Client: The target is TsaB from Bacillota, the dimerization subunit of the tRNA threonylcarbamoyltransferase complex.

Target sequence: MLSLCMDSAYKNLIIGLYDENGLIDGIAFEAFKKQSETIFVELERLLKKNDLDYKDFDQIVITKGPGSYTGIRIAMTIAKVLSTQMGQTLKTISTMQLYAGKEEKANVILDARSSRVYAAYLENGKLIEGPKIITLDQGESFLKAHPAPVFGDAYLIGQQGQSSDYLKNFGDLLLDAQRVENKHTLTPEYLKSSEAYKA

Starting nanobody: QVQLQESGGGLVQAGGSLRLSCAASGNTSSILYIGWYRQAPGKEREFVAGILDILTFYADSVKGRFTISRDNAKNTVYLQMNSLKPEDTAVYYCAAEREFSRFQYWGQGTQVTVSS

Consultant: All structures and binding effects here are computed estimates, and none has been tested experimentally.

Client: Numbering each chain sequentially, what does L32Y do in the nanobody's CDR1?

Consultant: The modelled interface deteriorates. Leu32 rests against the target's Phe40 and Thr77, whereas the tyrosine variant has no reliable placement. The larger ring may not fit there.

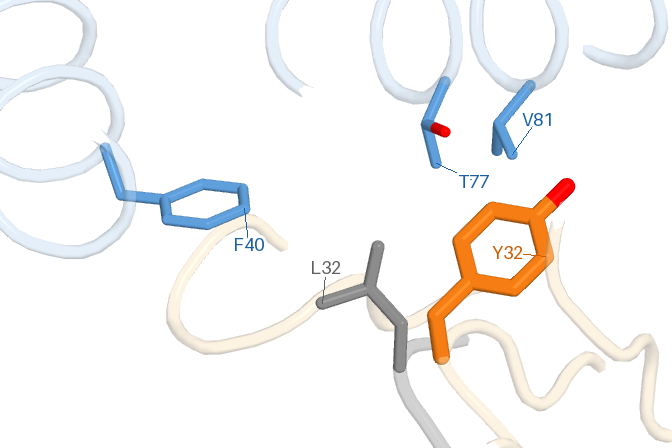
L32Y near the target's Phe40, Thr77 and Val81, with the old side chain gray, the new one orange and target residues blue. In every panel, a dashed line is a polar contact in that particular model; the discussion ignores those that don't recur across predictions.

Client: What about L55R, in CDR2?

Consultant: The predicted effect is strongly negative. Leu55 lies against the target's Phe40 and Tyr54, and with arginine no convincing complex emerges. A charged side chain probably suits this aromatic patch poorly.

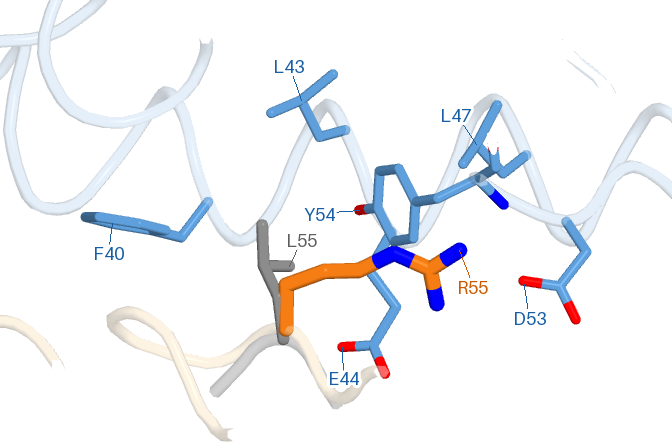
L55R with the target's Phe40, Leu43, Glu44 and Tyr54.

Client: And F57L, in the same loop?

Consultant: It is predicted to boost binding. Phe57 touches the target's Val81, Leu82, Gln85 and Met86; leucine keeps Leu82 and trades the others for Tyr54. Elsewhere, the binder's Glu99 gains packing and a salt bridge with the target's Arg73. The smaller side chain may let the nanobody settle differently. F57L joins the parent sequence, the best design so far.

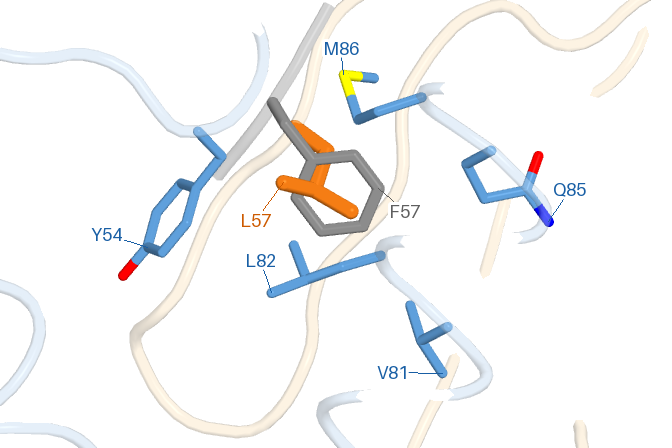
F57L among the target's Tyr54, Val81, Leu82, Gln85 and Met86.

Client: How does E99I fare in CDR3?

Consultant: The modelled interface deteriorates. Isoleucine contacts the target's Thr70 and Ile74 and makes a backbone hydrogen bond to Arg73, but cannot keep glutamate's salt bridge. The binder's Phe100 gains the target's Tyr69, while its Phe47 loses Met86. The new packing apparently fails to repay these losses.

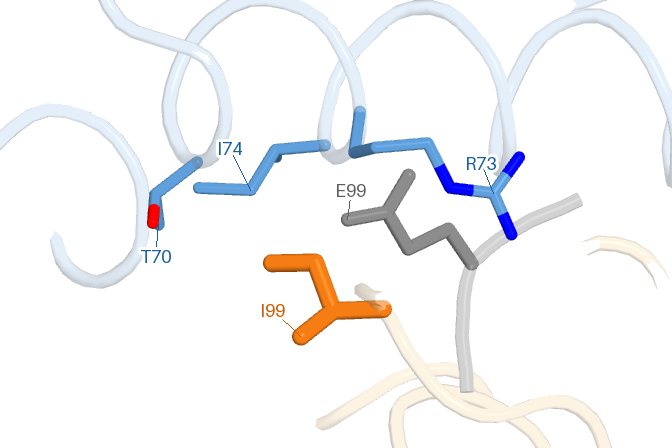
E99I beside the target's Thr70, Arg73 and Ile74.

Client: What happens with I54F in CDR2?

Consultant: This mutation is predicted to diminish binding sharply. The binder's Ile54 nestles against the target's Phe40 and Val41, and phenylalanine leaves the docking uncertain. Both are hydrophobic, so size or shape is the likely problem.

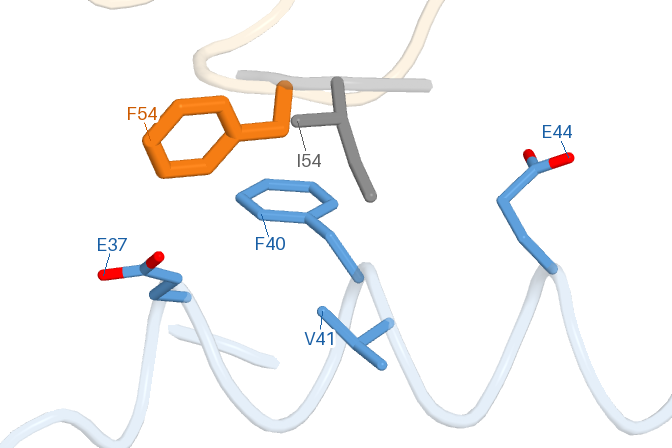
I54F near the target's Glu37, Phe40, Val41 and Glu44.

Client: What does F100Y do in CDR3?

Consultant: The modelled interface deteriorates badly. In the parent sequence, Phe100 only grazes the target's Thr77 and Lys80, yet one added hydroxyl leaves no dependable binding position. Such light contacts do not explain so large an effect.

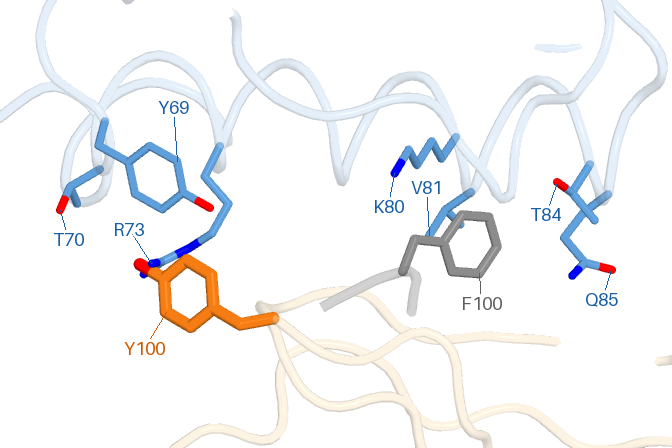
F100Y with target residues including Tyr69, Arg73 and Lys80.

Client: How does L57I compare with the parent sequence?

Consultant: Its predicted effect is negative. Isoleucine keeps the target's Leu82 but exchanges Tyr54 for Gln85 and Met86, resembling the original phenylalanine. Leucine branches farther from the backbone, which may help it reach Tyr54. Leu57 stays.

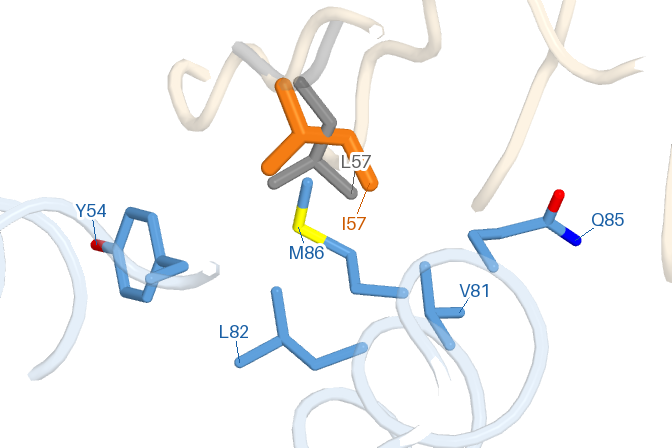
L57I among the target's Tyr54, Leu82, Gln85 and Met86.

Client: What about L32W?

Consultant: Tryptophan is predicted to diminish binding. Leu32 now sits against the target's Ile74 and Thr77, and the variant cannot be placed with confidence. As with tyrosine, an aromatic ring seems too bulky against this helix.

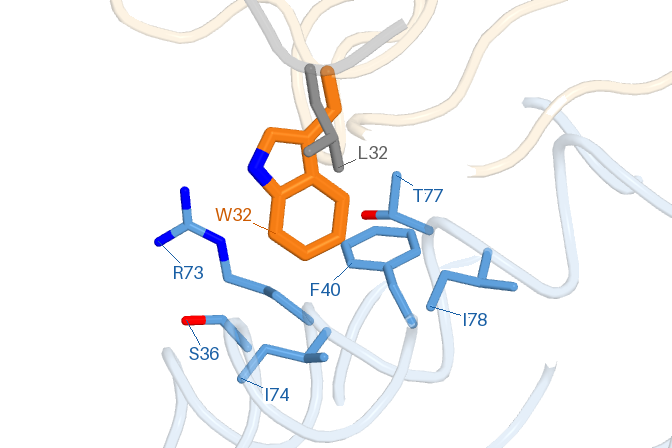
L32W near the target's Phe40, Ile74, Thr77 and Ile78.

Client: And F100G?

Consultant: The predicted effect is strongly negative. Glycine removes the ring that brushes the target's Thr77 and Lys80, and no credible arrangement remains. Taken with the tyrosine round, this suggests phenylalanine helps shape or position CDR3, though the contacts cannot establish that.

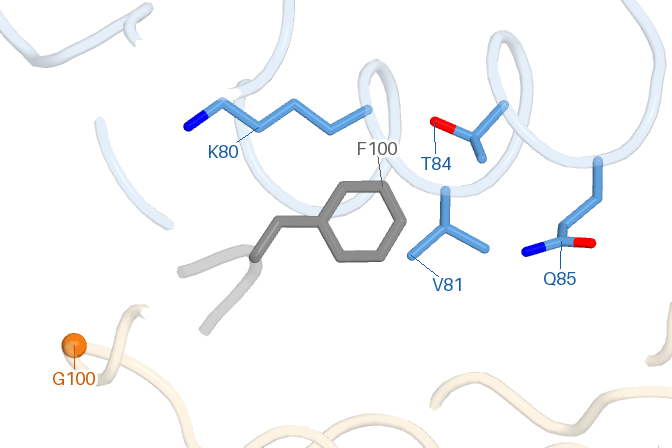
F100G beside the target's Lys80, Val81, Thr84 and Gln85.

Client: What comes of Y33K in CDR1?

Consultant: The modelled interface deteriorates severely. Tyr33 covers the target's Val81, while the lysine variant finds no trustworthy fit. A flexible, charged chain is probably a poor substitute for a flat ring over nonpolar surface.

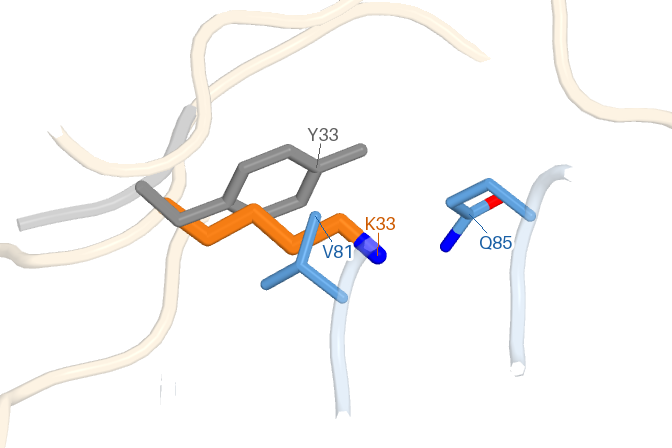
Y33K next to the target's Val81 and Gln85.

Client: How about L52M in CDR2?

Consultant: The predicted effect is neutral. Methionine meets the same target residues as leucine, Phe40, Ile78 and Val81, and the binder's Arg102 picks up a contact with the target's His184. This site seems to accept either similarly sized hydrophobic residue. The parent sequence keeps Leu52.

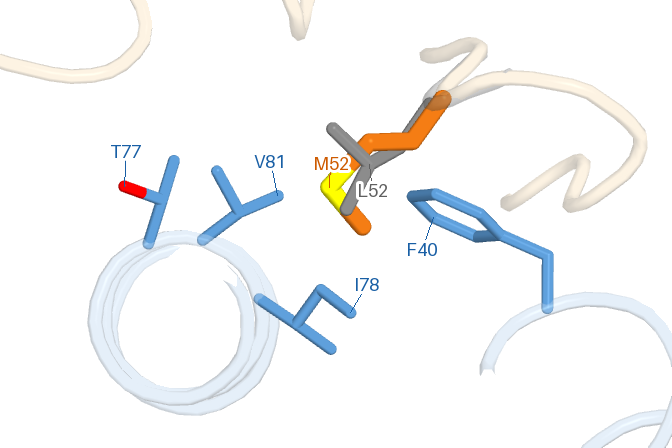
L52M against the target's Phe40, Thr77, Ile78 and Val81.

Client: What does L32E do?

Consultant: It is predicted to diminish binding greatly. Leucine's packing on the target's Ile74 and Thr77 gives way to an unresolved docking. Burying a carboxylate there is probably costly, and charge appears even less welcome than bulk.

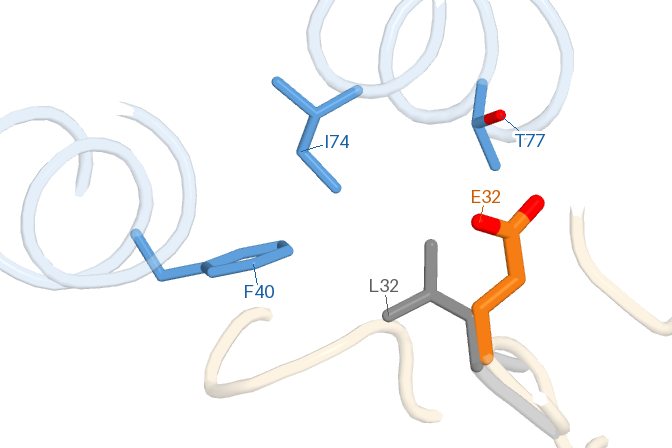
L32E near the target's Phe40, Ile74 and Thr77.

Client: And L57R?

Consultant: The modelled interface deteriorates markedly, with no reliable placement. Leu57 contacts the target's Tyr54 and Leu82, a largely nonpolar site that would likely compensate poorly for stripping water from arginine's charge.

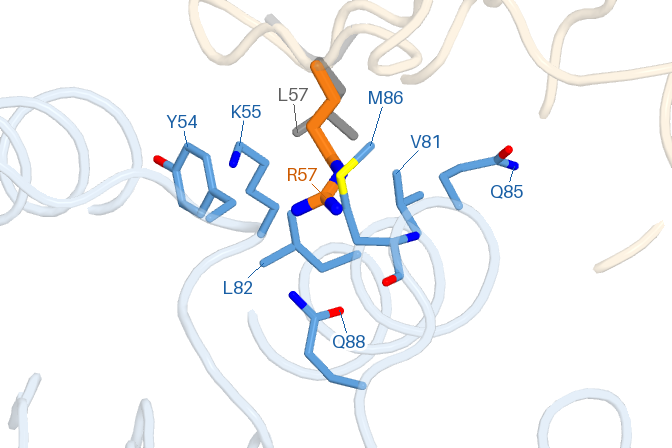
L57R with target residues including Tyr54, Lys55, Leu82 and Met86.

Client: What is the effect of D53L in CDR2?

Consultant: The predicted effect is negative. The binder's Asp53 touches the target's Phe40, but with leucine the complex becomes uncertain. A greasier residue might seem suited to that ring, yet a short polar side chain may be needed to support the loop's turn.

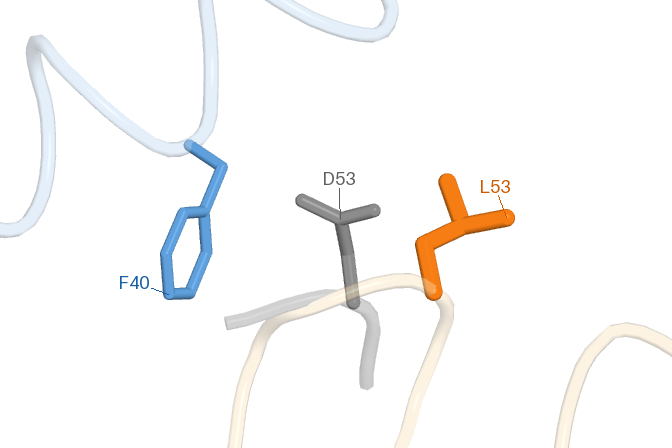
D53L beside the target's Phe40.

Client: And D53N?

Consultant: The modelled interface improves. Asparagine keeps the contact with the target's Phe40, while the binder's Glu99 stops packing on Arg73, so the contacts do not account for the gain. Plausibly, asparagine preserves aspartate's shape and polarity without holding a charge beside the ring. D53N enters the parent sequence.

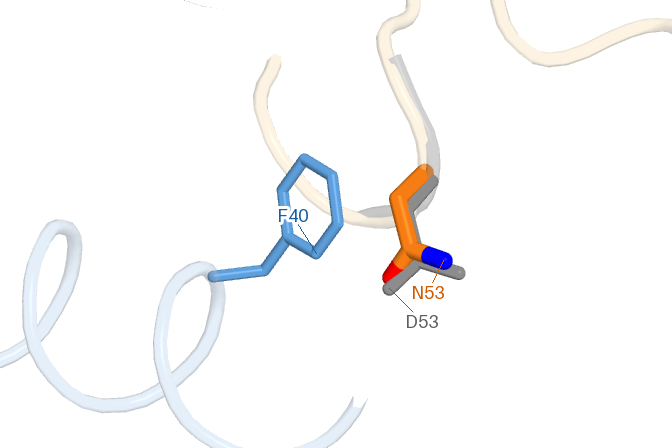
D53N beside the target's Phe40.

Client: What does L55I do?

Consultant: Isoleucine is predicted to boost binding. It retains leucine's contacts with the target's Phe40, Glu44 and Tyr54 and adds Leu43, while the binder's neighbouring Ile54 gains Glu44. Its branching seems to fit the helix more closely while staying nonpolar, unlike arginine. L55I is carried forward.

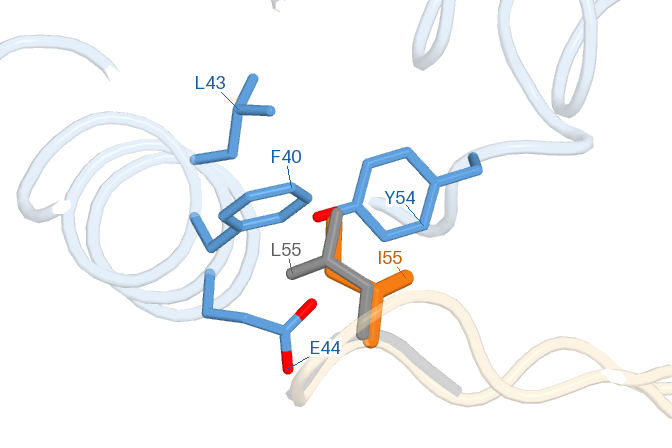
L55I among the target's Phe40, Leu43, Glu44 and Tyr54.

Client: Where does that leave the design?

Consultant: The best design combines F57L, D53N and L55I, all in CDR2. Its modelled interface improves greatly over the start, although confidence in that interface is only moderate.

Final sequence: QVQLQESGGGLVQAGGSLRLSCAASGNTSSILYIGWYRQAPGKEREFVAGILNIITLYADSVKGRFTISRDNAKNTVYLQMNSLKPEDTAVYYCAAEREFSRFQYWGQGTQVTVSS

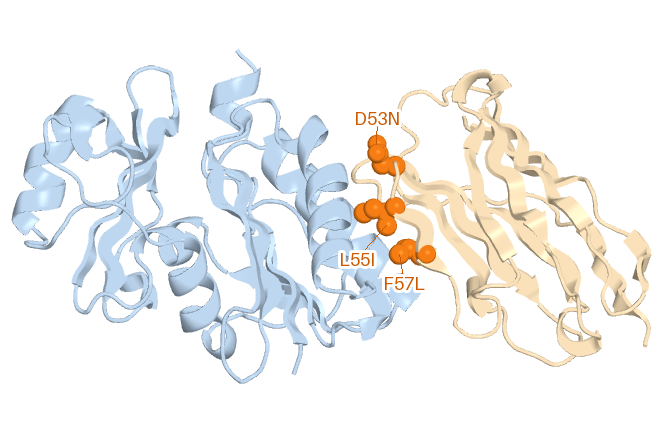
The final complex, with the target pale blue, the binder pale orange and the side chains changed from the start as orange spheres.

Client: What does this target want from a binder?

Consultant: The predictions favor closely fitting hydrophobic side chains over the target's helices, centred on Phe40, Tyr54 and the face from Thr77 to Leu82. In CDR2, that means leucine or methionine at 52, isoleucine at 54 and 55, and leucine at 57, with neutral, polar asparagine at 53. In CDR1, they favor Leu32 against the target's Phe40 and Thr77, and Tyr33 over Val81.

In CDR3, glutamate is preferred to isoleucine at 99, though its salt bridge is absent from the final model. Phenylalanine is favored at 100, where it ends up against the target's Arg73, Met76, Thr187 and Pro188. Polar links, untested by mutation, surround this core: the binder's Tyr37 hydrogen bonds to the target's Gln85 and its Arg102 to the backbone of His184, while its Asp60 and Lys63 pair with the target's Lys55 and Asp53.

The predictions argue against the charged substitutions tried at binder positions 32, 33, 55 and 57, aromatic rings at 32, 54 and 57, leucine at 53, and tyrosine or glycine at 100. Even leucine and isoleucine are not interchangeable, since positions 55 and 57 prefer opposite ones.